Student: The target, a Streptomyces protein of the nuclear transport factor 2 family, has this sequence: MHRDRRAALDTVADAFGRAWTDGAWDAYFALYADDFVFEFPSPPLTGRWTGREAVEHRDRWRAMFEAGRLTTTGEDLRLYDGSWVVTCNHGEGVLRGKPYKGLLTSVFHRIDERGRIVEYREFLGGLTKPV

The starting nanobody, numbered sequentially rather than by an antibody scheme, is: QVQLVESGGGLVRPGGSLRLSCAASGSILRFDILGWYRQAPGKQRELVARITINGVTKYADSVKGRFTISRDNAKNAVYLQMNSLKPEDTAVYYCNAFSFLEGFKDYWGQGTQVTVSS

Co-folded model of the target and the binder:
Amino acid sequence: MHRDRRAALDTVADAFGRAWTDGAWDAYFALYADDFVFEFPSPPLTGRWTGREAVEHRDRWRAMFEAGRLTTTGEDLRLYDGSWVVTCNHGEGVLRGKPYKGLLTSVFHRIDERGRIVEYREFLGGLTKPV
Amino acid sequence: QVQLVESGGGLVRPGGSLRLSCAASGSILRFDILGWYRQAPGKQRELVARITINGVTKYADSVKGRFTISRDNAKNAVYLQMNSLKPEDTAVYYCNAFSFLEGFKDYWGQGTQVTVSS
Repeated sequence: MHRDRRAALDTVADAFGRAWTDGAWDAYFALYADDFVFEFPSPPLTGRWTGREAVEHRDRWRAMFEAGRLTTTGEDLRLYDGSWVVTCNHGEGVLRGKPYKGLLTSVFHRIDERGRIVEYREFLGGLTKPV
Repeated sequence: QVQLVESGGGLVRPGGSLRLSCAASGSILRFDILGWYRQAPGKQRELVARITINGVTKYADSVKGRFTISRDNAKNAVYLQMNSLKPEDTAVYYCNAFSFLEGFKDYWGQGTQVTVSS
């Protein structure tokens, strides 16, 4: 892996982590290219957006974190392949008033040659038993 | 099926105020985000303001300081207070409700016209 690309991928993954940890969403969103794909490709939640719709749904995803509906509480694994960084994360949530643990996510970020995010792809794991 | 019905639109002079209301036919607590969008002729629909179930708000830059979104869970209603109105605020305003866990599902009202003109 090229050293500059690895550093750019780490910048992206770290900013994503600070967004849910510290609420630093504006700093994370500033890393995106003007055009990007925002995608949840598999059930239980599916959608794929580009252009204005990607910006809108990215904001809606931020709003879900800010509302405390679903949260990411830690990064368990970070993997690299070419222009991709993948973080595997764990979290918690409140669904219909009941807390639960064991939400697992895999989040794929792809960057362009300038180090800007051009794709966000998230696999949201199934809900586990309530706490 | 939830129905959203907007009201409170009309004609107003620049500098005036309007209050838009959106009444839901069922509980708004099922939605993660409630919002107001607007669409002027020949333009794409744009977000004006949104509010989460726990009251976190966001506004378009063009309306910050002039518009206030609020929600009333007991009345299943969402509101947009629009102050210091400008001709560029002229548009059809739509109420929106969004559910993340229903599969990124949007519910839209029919729209209410706001016209700001001398």

Where does it sit?

Tutor: All structures and binding effects here are predictions, with nothing synthesized or tested. The nanobody's framework and CDR2 lie along a polar helical stretch of the target that includes E56, D59 and R60. CDR3 reaches a hydrophobic patch formed by target F40, L45, W49, W61, M64 and L95. Each step is compared with the parent, the best design so far.

Student: What does F100L in CDR3 do?

Tutor: The predicted effect is neutral, so the parent stays. Leucine touches target L45, W61 and M64 just as phenylalanine does, suggesting that either hydrophobic side chain can serve here.

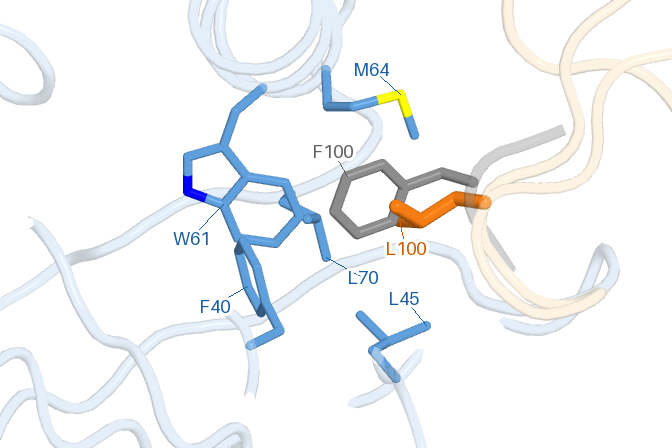
F100L near target L45, W61 and M64, with the old side chain gray, the new one orange and target residues blue. Dashes in these pictures mark polar contacts in a single prediction; the text goes by what most predictions agree on, which may be fewer bonds.

Student: And S99N, next door?

Tutor: Its predicted effect is positive, and this becomes the parent. Neither serine nor asparagine has a lasting contact with the target, so the contacts don't explain the gain.

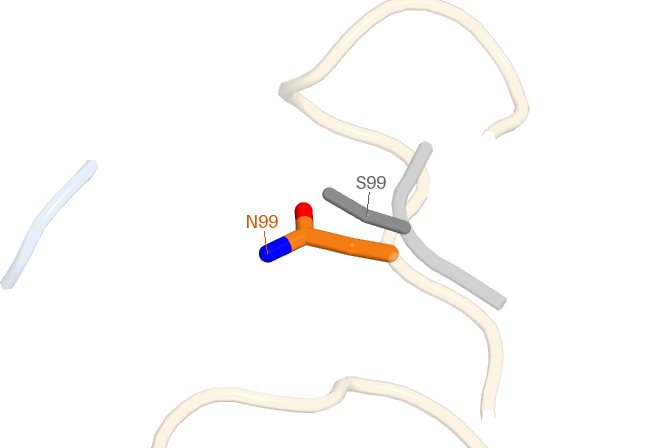
S99N, with no target residue close enough to draw.

Student: What about R50S in CDR2?

Tutor: The predicted effect is strongly negative. Arginine forms salt bridges with target D59 and E66 and rests against A63. Serine, short and uncharged, does none of this. The bridges apparently outweigh any repulsion from nearby target R62.

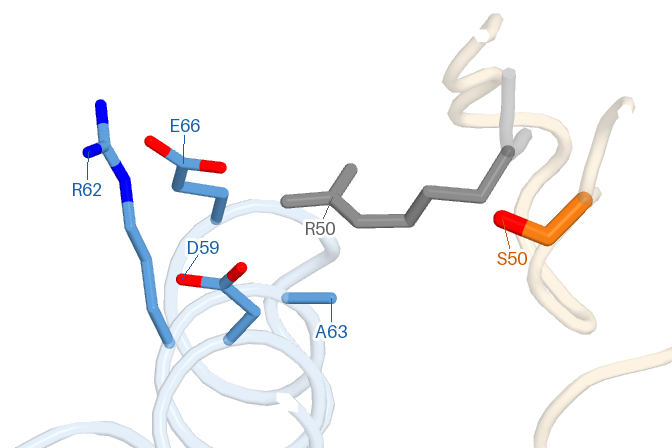
R50S beside target D59, R62, A63 and E66.

Student: How does N96H in CDR3 fare?

Tutor: It has a negative predicted effect. Histidine keeps the hydrogen bond to target R60, but the framework loses its hydrogen bonds to target E56 and R52. The bulkier ring may shift how the framework sits.

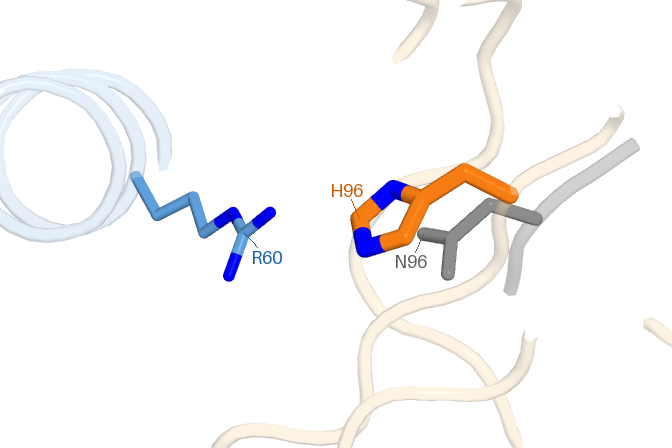
N96H beside target R60.

Student: Suppose R50N, N54H and F104S come together?

Tutor: Their predicted effect is strongly negative, and the nanobody can't be placed reliably. The changes remove the arginine that pairs with target D59 and E66, alter a contact with A67, and take away a ring lying against F40, L45, T46 and W49. Their shares can't be separated.

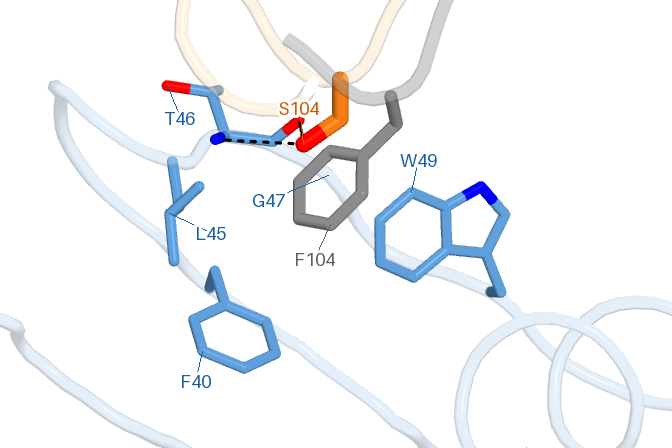
F104S among target F40, L45, T46, G47 and W49.

Student: What of D32E in CDR1, with N96L and G103K in CDR3?

Tutor: Together they have a large negative predicted effect. Binder E32 keeps the salt bridge to target R69, and K103 finds no steady partner. Leucine at 96 cannot hydrogen-bond through its side chain and only grazes target R60, while framework bonds to E56 and R52 disappear. That makes N96L a suspect, though it isn't isolated.

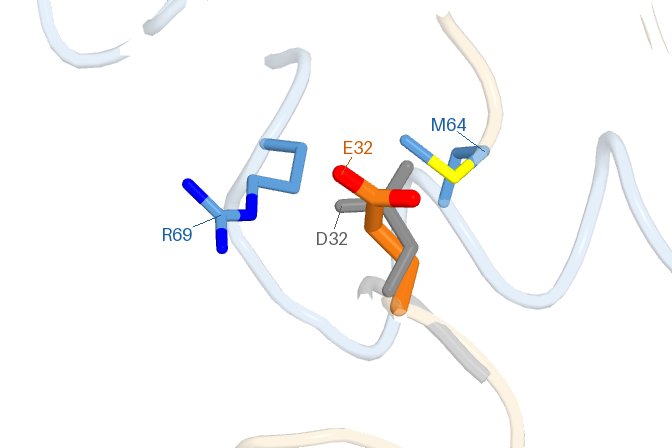
D32E beside target M64 and R69.

Student: And R50T, T52P and D106K?

Tutor: The prediction is a strongly negative effect, with no dependable placement. Binder R50 loses its charge, proline constrains the backbone near target A63 and A67, and lysine replaces the aspartate paired with target R60, presumably turning attraction into repulsion. Any of these could contribute.

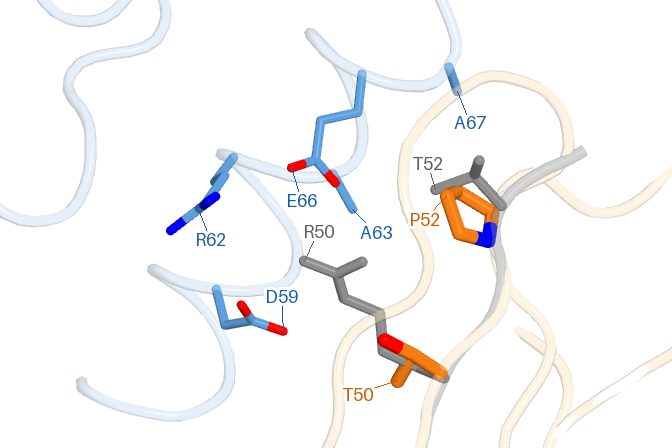
R50T and T52P, laid onto the parent's pose, near target D59, A63, E66 and A67.

Student: What happens with L101F in CDR3?

Tutor: The predicted effect is positive, giving a new parent. Leucine touches only target L95, whereas phenylalanine also reaches M64, R69 and L70, probably filling the hydrophobic patch better. Binder E102 also gains a salt bridge to target R96.

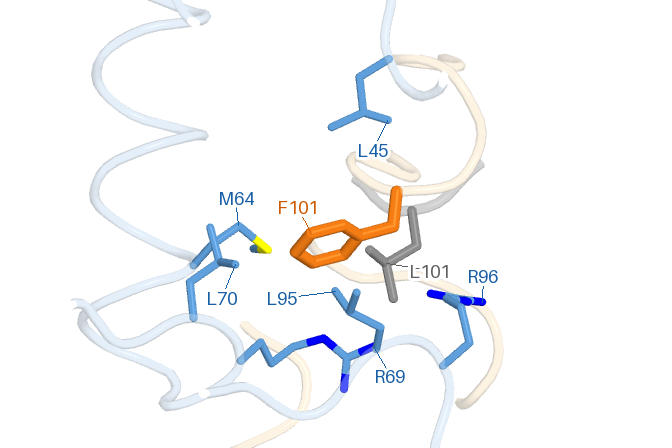
L101F among target M64, R69, L70 and L95.

Student: How about T52V and V56N in CDR2, plus G103S?

Tutor: This step's predicted effect is positive, and all three carry forward. Binder position 52 trades its contact with target A67 for A63, a good nonpolar match for valine, while N56 only brushes target E66. Glycine at 103 skims target L45 and T46, but serine hydrogen-bonds to the T46 backbone. That bond may steady the loop, although no single change can take the credit.

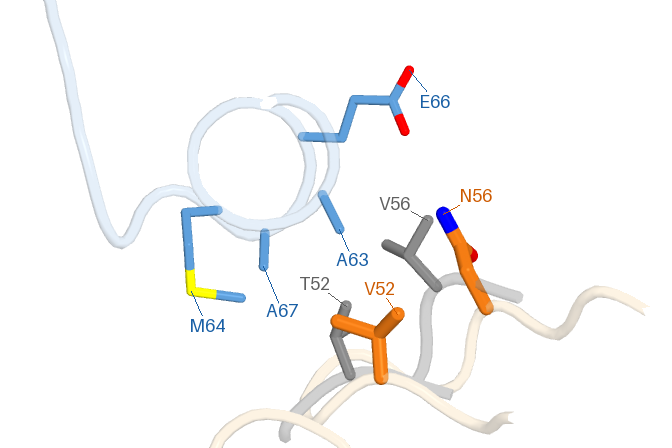
T52V and V56N near target A63, M64, E66 and A67.

Student: What do K58F, F100L and F104V do?

Tutor: They have a strongly negative predicted effect. Target D59 loses its salt bridges from binder K58 and R50, and valine at 104 loses the ring's hold on target F40, L45, T46, G47 and W49. L100 keeps most of its contacts and was neutral alone in an earlier parent, so the other changes seem likelier causes.

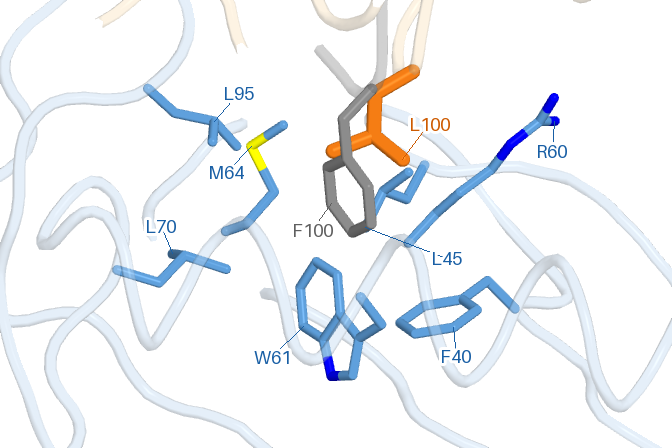
F100L among target L45, W61, M64 and L70.

Student: And D32E and I33F in CDR1, with R50K?

Tutor: Here the predicted effect is strongly negative. Binder E32 still pairs with target R69, and F33 adds A63 to its contacts with R60 and M64. K50, though, hardly reaches target D59, and the bond from S103 to target T46 goes. Arginine's length may matter as well as its charge, but this combination can't establish that.

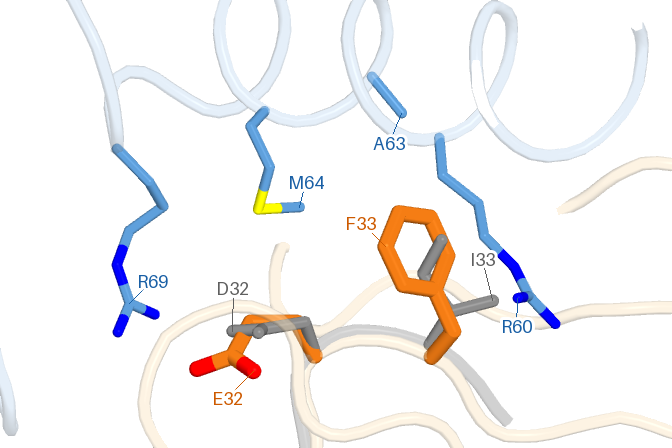
I33F and D32E near target R60, A63, M64 and R69.

Student: What about F104P alone?

Tutor: Its predicted effect is large and negative. Proline keeps none of the ring's contacts with target F40, L45, T46, G47 and W49, and neighbouring S103 loses its hydrogen bond. Both lost surface and a constrained backbone could be responsible.

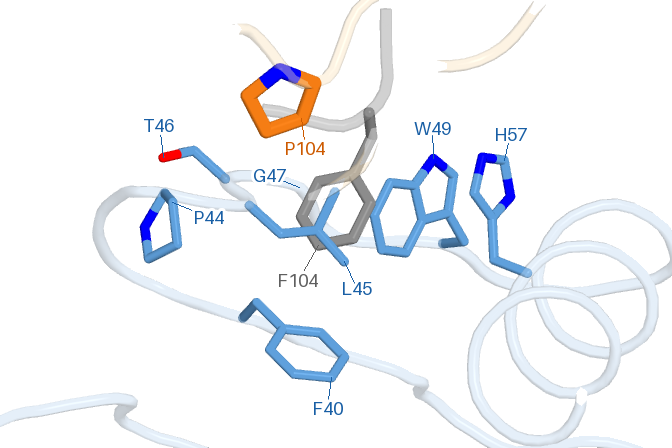
F104P near target F40, L45, T46, G47 and W49.

Student: Then F98K, S103L and F104Y, all in CDR3?

Tutor: A strongly negative effect is predicted, and the binder's position becomes uncertain. Lysine puts a positive charge where binder F98 lay against target H57 and R60, leucine removes the hydroxyl beside T46, and tyrosine adds one to a closely surrounded ring. Whether tyrosine alone is tolerated remains open.

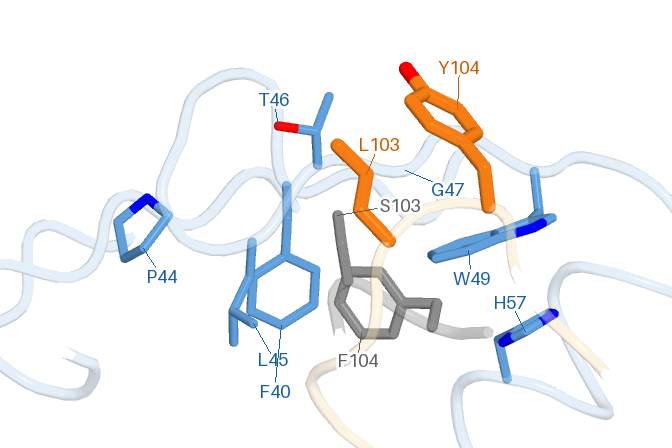
F104Y and S103L, laid onto the parent's pose, near target F40, L45, T46 and W49.

Student: How does N54L in CDR2 turn out?

Tutor: The predicted effect is strongly negative. Leucine still touches target A67, though binder V52 loses target A63 and F100 loses L70. Those modest differences hardly explain the size; asparagine may help the CDR2 turn keep its shape.

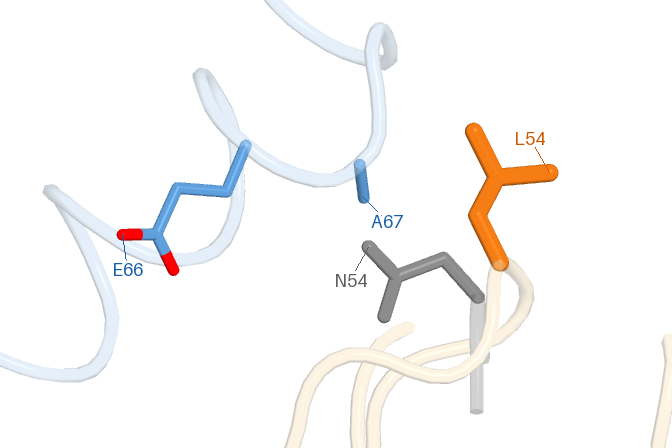
N54L beside target E66 and A67.

Student: And I33L in CDR1?

Tutor: That has a negative predicted effect. Both isomers touch target R60 and M64, but binder V52 loses its contact with A63. Isoleucine's branching perhaps supports the neighbouring loop better.

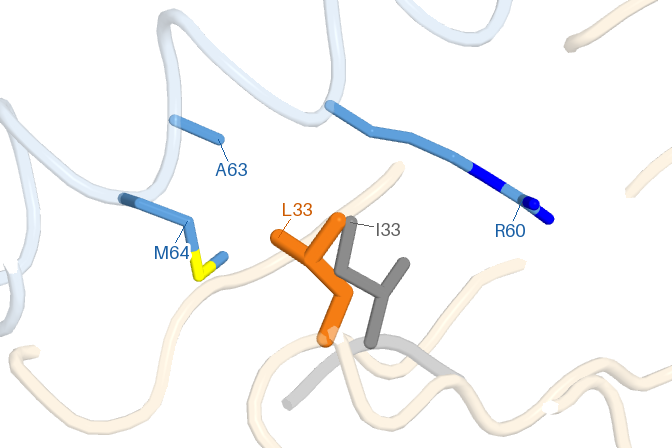
I33L near target R60, A63 and M64.

Student: What about N54H, F100L and F104L?

Tutor: For this combination the predicted effect is strongly negative, with no trustworthy arrangement of the complex. It alters the contact with target A67 and shrinks both rings flanking target L45. Leucine preserves hydrophobic character but offers less surface, though the blame can't be assigned to one change.

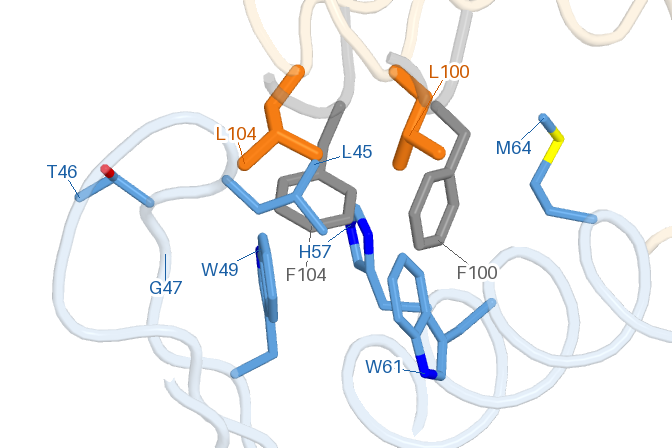
F100L and F104L near target L45, W49, W61 and M64.

Student: And V52I in CDR2?

Tutor: The predicted effect is negative. Isoleucine touches target E66 and A67 instead of A63. Binder R50 gains a salt bridge to E66 and N54 a hydrogen bond to its backbone, so extra contacts don't guarantee improvement. The added carbon may displace the loop.

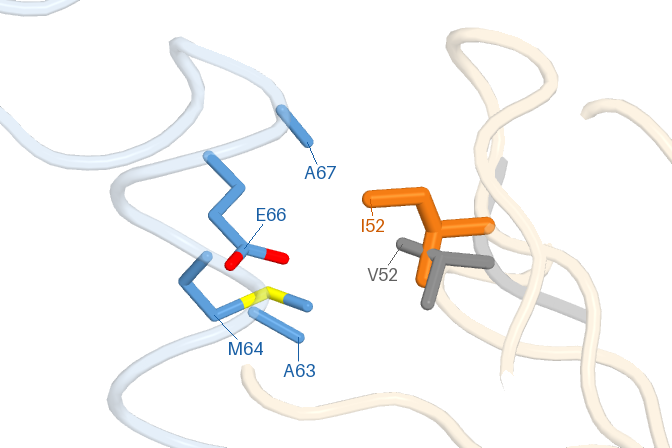
V52I near target A63, E66 and A67.

Student: Which design is best overall?

Tutor: The one carrying T52V, V56N, S99N, L101F and G103S. Its predicted effect relative to the start is strongly positive, and its interface is modelled with confidence: QVQLVESGGGLVRPGGSLRLSCAASGSILRFDILGWYRQAPGKQRELVARIVINGNTKYADSVKGRFTISRDNAKNAVYLQMNSLKPEDTAVYYCNAFNFFESFKDYWGQGTQVTVSS

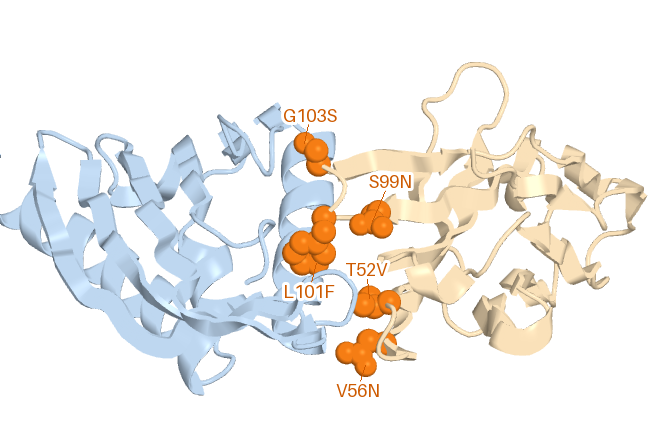
The final complex, with the target pale blue, the binder pale orange and changed side chains as orange spheres.

Student: So what does this target want from a binder?

Tutor: The predictions favor large hydrophobic side chains in CDR3. Binder F104 covers target F40, L45 and W49, F101 reaches M64, L70 and L95, and F98 lies against H57 and R60. Position 100, facing target W61, accepted leucine as well as phenylalanine in the starting design.

Along the helix, they favor complementary charges: binder R50 and K58 for target D59, D106 for R60, and D32 for R69. Arginine at 50 has the clearest support. The best design also has hydrogen bonds from binder Y37 to target E56 and R60, Q44 to R52, and S103 to the T46 backbone.

Finally, the predictions favor keeping binder I33, V52, N54 and N96, where even modest substitutions fare worse. They argue against shortening R50, giving up the ring at 104, or assuming that a bigger or greasier side chain always helps.